# Mutating a minibinder against a hemerythrin domain-containing protein

Target, a hemerythrin domain-containing protein: MLNVTSLERQHHDIANIMEGIKDHLNKNVQIEDTFHIAMQINMLAGKLKIHLNTEDEHMYPLLLADGDKEIKEMAKLYMDEMGYINEEFAKYKNSFNTKSKIEKNVENFKAETKRIFEILENRVLKEETELYPAIKIKK

Starting binder, 66 residues: MIEEFKGMSKEELYQALYEIAKEDIEELEEALKNSPSPNEKPKKKLEEAAFEFIMDQMEVYVELQQ

Co-folded model of the target and the binder:
């Protein structure tokens, strides 16, 4: 049976890293902050990649094989979205994962961070408020 | 966090990053131990993600040394 507790913990870790990055952005970006931001972007990328691979390789295939109609429909929708999220986040990480890349265009970095973090936060919210509760009920 | 990395040699940093990635992978594998995946070999993609994380952080480390 699928247990989502580890996936929820990973969401918490991802959210904590994202909050740290947003806190740095709410202060004026300084040289030392830029190194911290770049390292946090790489941490976020690592945590997110492991999380999404776990969902793609384990959770979603299981739901498609064994879920009821509603769960299967959610799984298909979320899997279709996952490719987009992976591509968008990979571009974001590669654009801003060093100090010099961030400093090359700080305003674009701020705009892309807002856009990308909204995409990630919306996905986490859907999973935690719709998909994971449905899985727990069917347990 | 960054202060700790500034004091490390390249080898020390690689080992520290490896341990971070290893802990996440091991926790996940333990949690999934009795929930078999129907489709995939258990570790390869997770190990590729860990390697990518390590290489990305090493690039920041090299930049920090400038």
């Amino acid at each position: 049976m699928l247990n989502v507790t580890s996936l929820e913990r990973q969401h918490h870790d991802i959210a904590n890293i994202m909050e740290g990055i947003k806190d740095h952005l709410n202060k004026n970006v300084q040289i030392e902050d830029t190194f911290h931001i770049a390292m946090q972007i790489n941490m976020l990328a690592g945590k997110l990649k492991i999380h999404l691979n776990t969902e793609d390789e384990h959770m979603y295939p299981l739901l498609l094989a064994d879920g009821d109609k509603e769960i299967k429909e959610m799984a298909k929708l979320y899997m279709d979205e996952m490719g987009y999220i992976n591509e968008e986040f990979a571009k974001y990480k590669n654009s801003f994962n060093t100090k010099s890349k961030i400093e090359k265009n700080v305003e674009n970095f701020k705009a892309e961070t807002k856009r990308i973090f909204e995409i990630l936060e919306n996905r986490v919210l859907k999973e935690e408020t719709e998909l994971y509760p449905a899985i727990k009920i069917k347990k | 966090m960054i202060e700790e990395f500034k004091g490390m040699s390249k080898e020390e940093l690689y080992q520290a990053l490896y341990e971070i990635a290893k802990e996440d992978i091991e926790e996940l594998e333990e949690a999934l131990k009795n929930s078999p995946s129907p489709n995939e070999k258990p570790k390869k993609k997770l190990e590729e993600a860990a390697f990518e994380f390590i290489m990305d952080q090493m690039e920041v480390y090299v930049e920090l040394q400038q």

The site was mostly helical. At one end, binder helices 1 and 3 covered the target's hydrophobic Phe35 and Met39. Helix 3 also ran past target Asn42, offering carboxylates to Lys49 and Lys93, while helix 2 crossed target Ile50 and Thr54 toward His58.

All structures and outcomes here were computed from models of the interface, not measured. Each variant was built on the best design so far, called the template.

## 1. L28H, L32M, S35V

With L28H, L32M and S35V, the binder was predicted to bind far more avidly. His28 kept leucine's packing against target Ile50 and Thr54 and added a hydrogen bond to Thr54. Met32 reached target Thr54 as well as His58, and Val35 leaned on His58 while keeping the backbone hydrogen bond to it. Any of these could have helped, and the variant became the template.

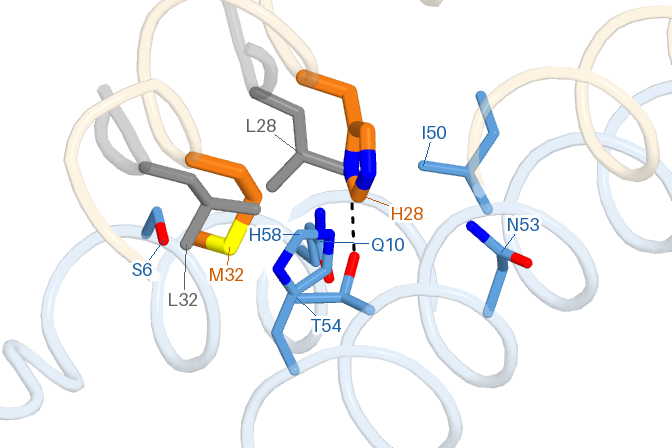
L28H and L32M near target Ile50, Thr54 and His58, with old side chains gray, new ones orange and target residues blue. Each close-up shows one of several predicted models, with close polar atoms joined by dashes; the text counts only contacts that most of the models share.

## 2. I2F, H28Y, Q57K

The computed verdict on I2F, H28Y and Q57K was greatly reduced binding. No reliable pose emerged, so the cause was uncertain. The mutations put at risk the hydrogen bonds from binder His28 to target Thr54 and from binder Gln57 to target Met39 and Asn42.

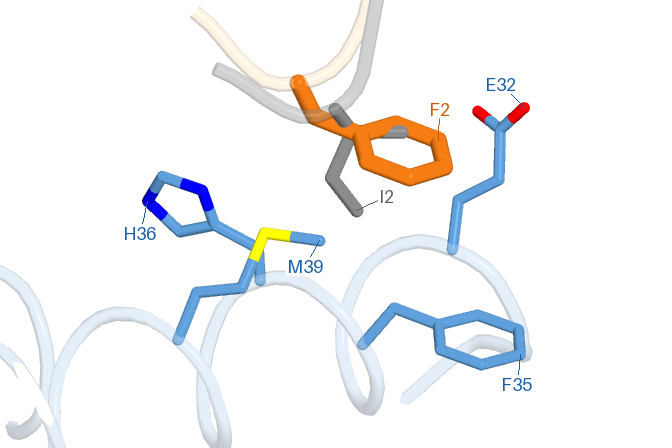
I2F, with the variant laid onto the earlier pose, near target Phe35, His36 and Met39.

## 3. L46E, D56N, L64Y

The L46E, D56N and L64Y mutations severely compromised predicted affinity. The binder could not be placed with confidence. Plausible costs were putting a charge against target Ile50 and neutralizing the aspartate that had paired with target Lys93.

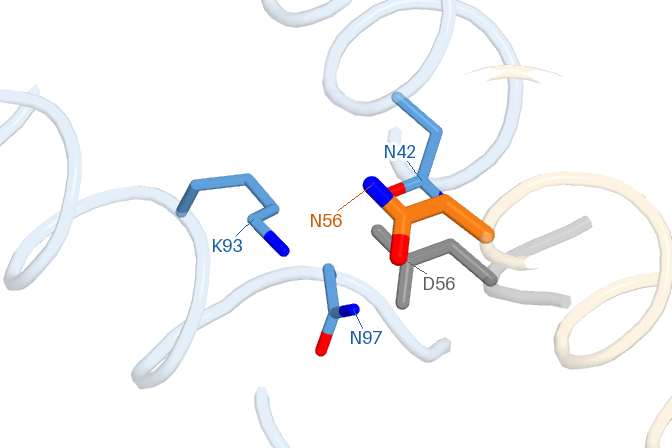
D56N beside target Asn42, Lys93 and Asn97.

## 4. E52R, D56E, L64M

With E52R, D56E and L64M, the binder was expected to bind far less avidly. Again the pose was uncertain. Binder Glu52 had bridged target Lys49 and Lys93, so arginine may have turned attraction into repulsion.

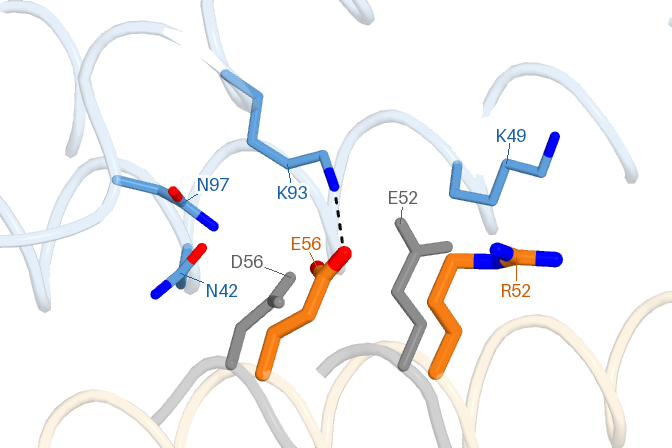
D56E and E52R near target Asn42, Lys49 and Lys93.

## 5. I2L, F53Y

The modelled verdict on I2L and F53Y was essentially unchanged binding. Binder Leu2 still lay against target Phe35 and Met39, trading His36 for Glu32. Binder Tyr53 covered target Asn42 and Met43 as phenylalanine had, its hydroxyl adding nothing evident. The template was retained.

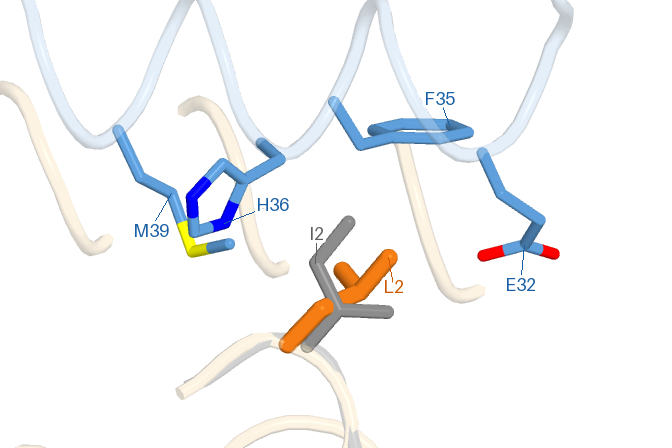
I2L among target Glu32, Phe35, His36 and Met39.

## 6. E27D, H28S

The E27D and H28S mutations boosted predicted affinity. The template's Glu27 had lacked a steady partner, whereas the shorter Asp27 formed a salt bridge with target Arg9 and a hydrogen bond with Gln10. Binder Ser28 gave up target Ile50 but still bonded to Thr54. Both mutations were carried forward.

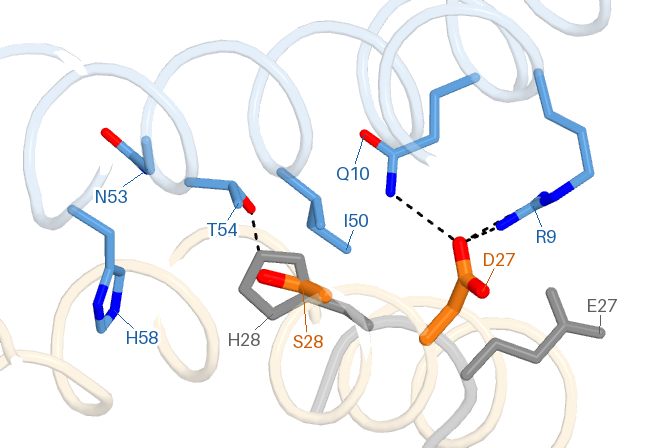
H28S and E27D near target Arg9, Gln10, Ile50 and Thr54.

## 7. F5N, I25V, P38L

With F5N, I25V and P38L, modelled binding was far weaker. Binder Asn5 only grazed target Met39, where phenylalanine had packed, and binder Ile2 lost that methionine too, suggesting poorer cover of the hydrophobic patch. Residue 38 of the binder shifted from target Pro61 to His58, while residue 25 stayed marginal.

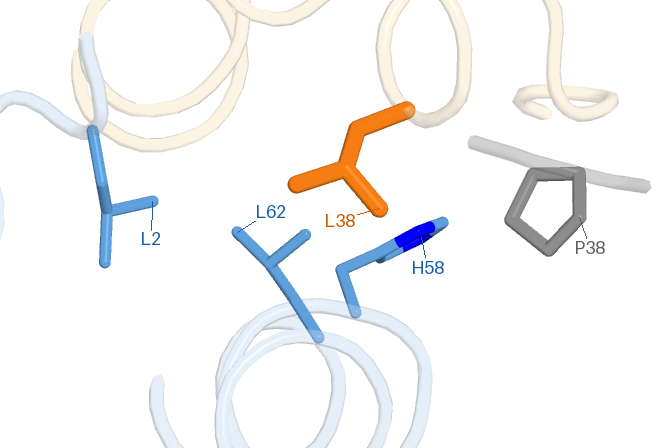
P38L, with the old binder laid onto the new pose, near target Leu2, His58 and Leu62.

## 8. D27Q, E63Y

The predicted verdict on D27Q and E63Y was sharply reduced binding. Neutral Gln27 rested on target Gln10 without the former hydrogen bond or the Arg9 salt bridge. Tyr63 lost glutamate's hydrogen bonds to target Lys99 and Ser100. Two polar anchors went together, so their costs could not be separated.

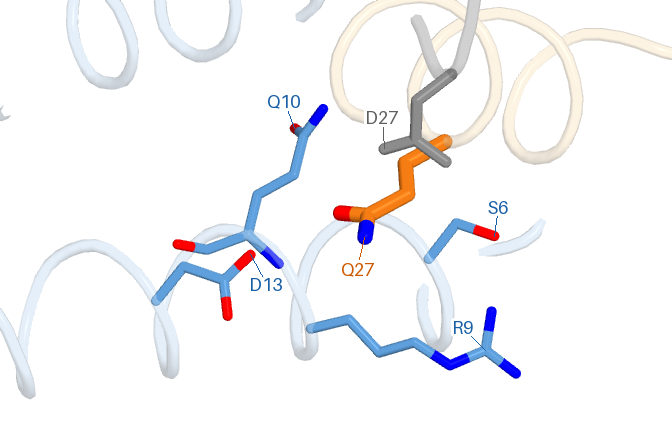
D27Q near target Arg9, Gln10 and Asp13.

## 9. E3Q, A21Q, K45N

The E3Q, A21Q and K45N mutations badly compromised computed affinity. Binder Lys45 had paired with target Glu57, a salt bridge that short, neutral asparagine could not replace. That seemed the likeliest cost, since Gln3 made no steady contact and Gln21 only brushed target Gly46 and Ile50.

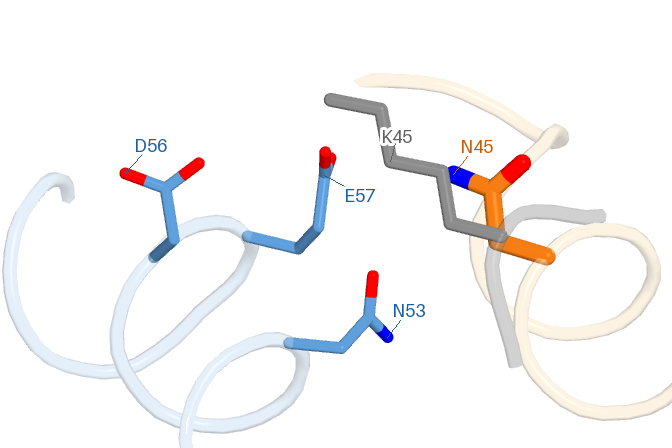
K45N beside target Asn53 and Glu57.

## 10. I25K, A31S, A49V

With I25K, A31S and A49V, the binder was predicted to hold far less tightly. Ser31 gained contact with target Asn3 and Leu7, and Val49 with target Ile50 and Asn53, while Lys25 remained peripheral. However, the binder loop lost hydrogen bonds to target Glu57 and His58, perhaps because larger side chains altered its seating.

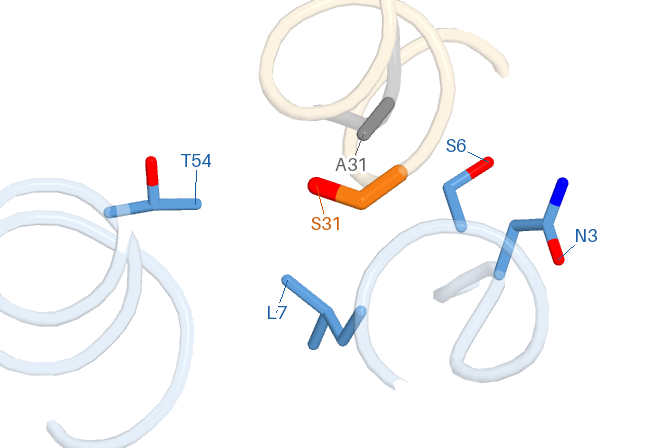
A31S near target Asn3, Ser6 and Leu7.

## 11. V35T, K45F, D56G

The computed verdict on V35T, K45F and D56G was much poorer binding. Thr35 still hydrogen-bonded to target His58, but Phe45 and Gly56 gave up salt bridges to target Glu57 and Lys93, respectively. The new ring's packing on target Asn53, Thr54 and Glu57 apparently did not compensate.

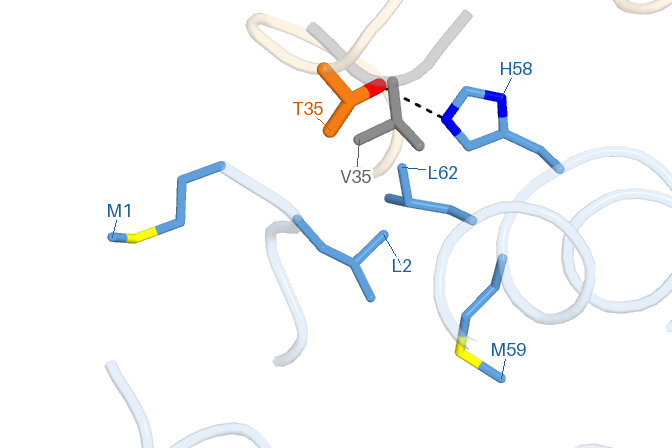
V35T near target Met1, Leu2, His58 and Leu62.

## 12. D56T, E59D

The D56T and E59D mutations cut predicted affinity steeply. Thr56 still touched target Asn42 but lost aspartate's bonds to Asn42, Lys93 and Asn97. Binder Asp59, a methylene shorter than glutamate, no longer held target Thr98, suggesting that reach mattered as well as charge.

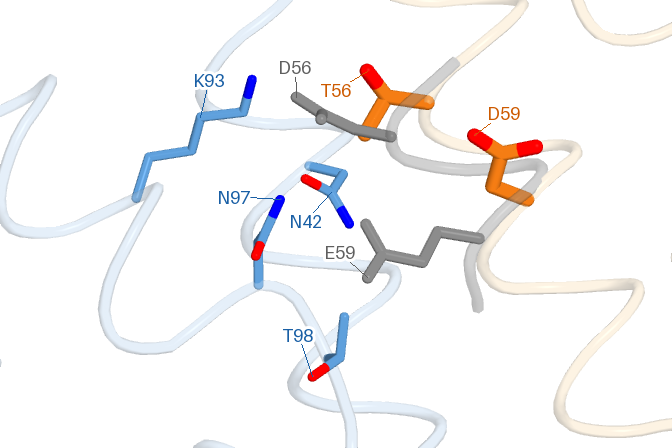
D56T and E59D near target Asn42, Lys93, Asn97 and Thr98.

## 13. S28H, K41R, L64E

With S28H, K41R and L64E, the binder was expected to bind more avidly. The restored His28, now beside Asp27, hydrogen-bonded to target Gln10 and nestled against Ile50, His51 and Thr54. Glu64 kept leucine's contact with target Phe35 and added a salt bridge to Lys99, while Arg41 found no steady partner. This variant became the template.

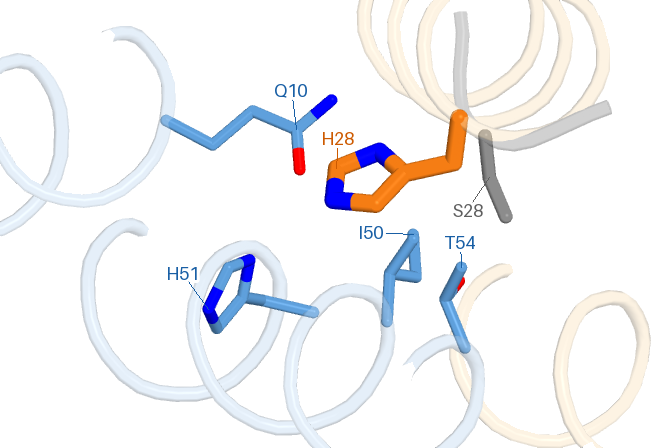
S28H among target Gln10, Ile50, His51 and Thr54.

## 14. I2F, S9N, A31L

The modelled verdict on I2F, S9N and A31L was greatly reduced binding. Binder Phe2 kept isoleucine's partners, and Asn9 stayed off the interface. Leu31 pressed on target Ser6, while binder Asp27 and His28 both lost their hydrogen bonds to target Gln10, possibly because of the added bulk nearby.

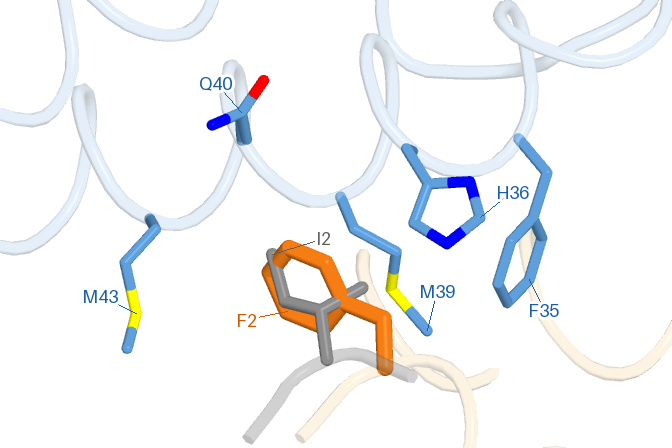
I2F near target His36, Met39 and Gln40.

## 15. E3Y, Y61F, E63S

The E3Y, Y61F and E63S mutations severely compromised predicted affinity. There was no trustworthy pose to inspect. Binder Glu3 and Tyr61 had hardly touched the target, so suspicion fell on removing Glu63, which had bonded to target Lys99 and Ser100.

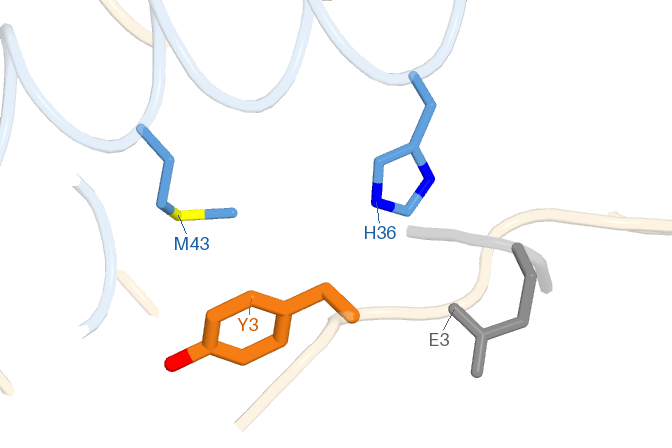
E3Y, with the variant laid onto the earlier pose, near target His36 and Met43.

## 16. A31L, P42A, Q57S

With A31L, P42A and Q57S, the binder was predicted to bind less avidly. Ser57 still touched target Met39 but lacked glutamine's hydrogen bonds to Met39 and Asn42. Leu31 again coincided with lost bonds to target Gln10. A new backbone hydrogen bond between binder Ala42 and target Asn53 was apparently not enough.

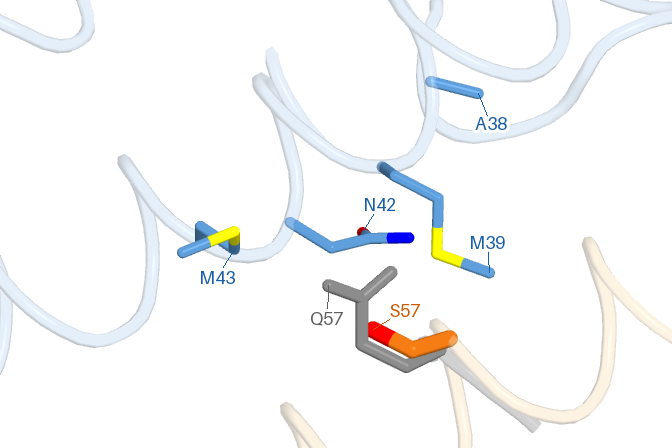
Q57S beside target Met39 and Asn42.

## 17. I2F, S37P, P38N

The computed verdict on I2F, S37P and P38N was reduced binding. Phe2 added contact with target Met43, but the binder loop lost ground. Pro37, with neither a hydroxyl nor a backbone NH, gave up serine's hydrogen bonds to target Glu57, and Asn38 left target Pro61.

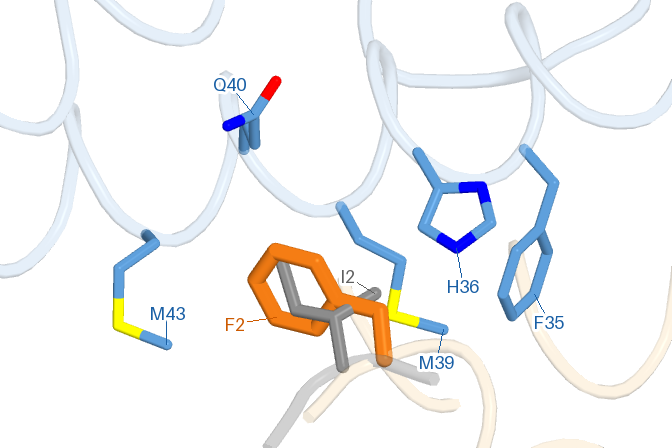
I2F near target His36, Met39, Gln40 and Met43.

## 18. I2F, S37P, Q57S

The I2F, S37P and Q57S mutations lowered modelled affinity. Phe2 again reached target Met43, while Pro37 lost the hydrogen bonds to target Glu57, and binder Ser57 those to target Met39 and Asn42. Extra hydrophobic contact seemed a poor exchange for these polar links.

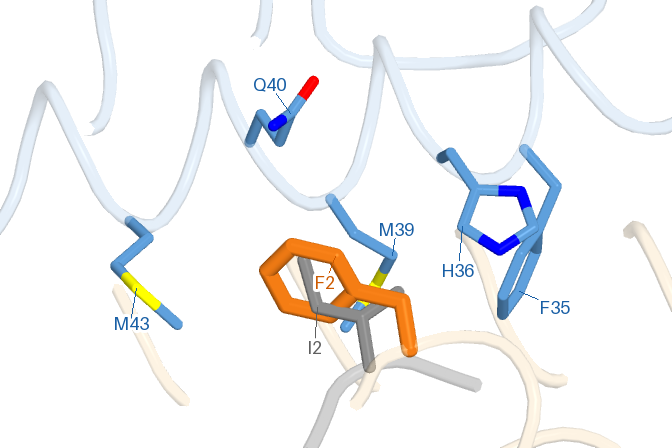
I2F beside target Met39, Gln40 and Met43.

## 19. D24S, S37A, F53Y

With D24S, S37A and F53Y, the binder was expected to bind far less avidly. Ser24 lost the salt bridge to target Lys47, and Ala37 the hydrogen bonds to target Glu57, although binder Arg41 now paired with that glutamate. Tyr53 kept target Asn42 and Met43 but not Gly46. It had been tolerated in variant 5, making the other mutations likelier causes.

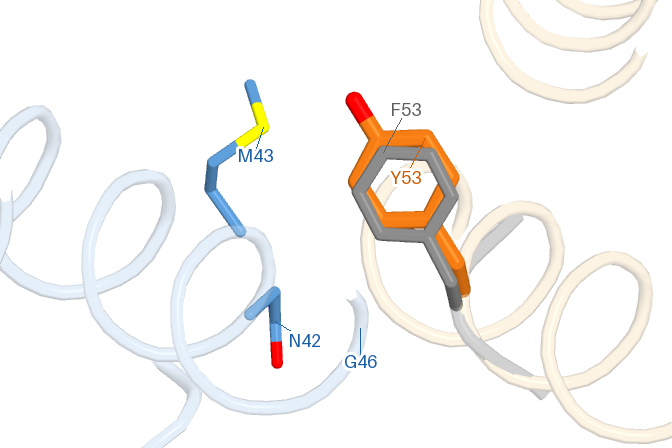
F53Y near target Asn42, Met43 and Gly46.

## The final design

The best design was variant 13, predicted to bind far better than the start. It carried E27D, L28H, L32M, S35V, K41R and L64E.

Final sequence: MIEEFKGMSKEELYQALYEIAKEDIEDHEEAMKNVPSPNERPKKKLEEAAFEFIMDQMEVYVEEQQ

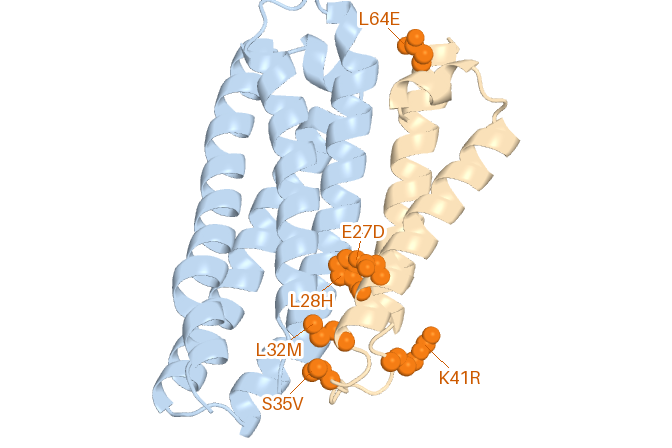
The final complex, with the target pale blue, the binder pale orange and side chains that differ from the start as orange spheres.

## What this target wants from a binder

Because mutations always came in groups, preferences at single positions remained inferences. The predictions favored hydrophobic cover at both ends of the site: binder Ile2, Phe5 and Val60 around target Met39 and Phe35, and binder Met32 and Val35 around target His58. Between them, they favored keeping Leu46 against target Ile50 and an aromatic residue 53 over target Met43.

They also favored matching the target's charges. Binder carboxylates at 24, 27, 52, 56 and 64 met target Lys47, Arg9, Lys49, Lys93 and Lys99, respectively, and binder Lys45 met target Glu57. Hydrogen bonds completed the interface: histidine or serine at binder 28 to target Gln10 or Thr54, Ser37 to target Glu57, Gln57 to target Met39 and Asn42, and Glu63 to target Lys99 and Ser100.

The predictions disfavored variants that removed or reversed those charges, stripped those hydrogen-bonding groups, made binder positions 5 or 46 polar, or enlarged binder Ala31, even when new packing appeared in return.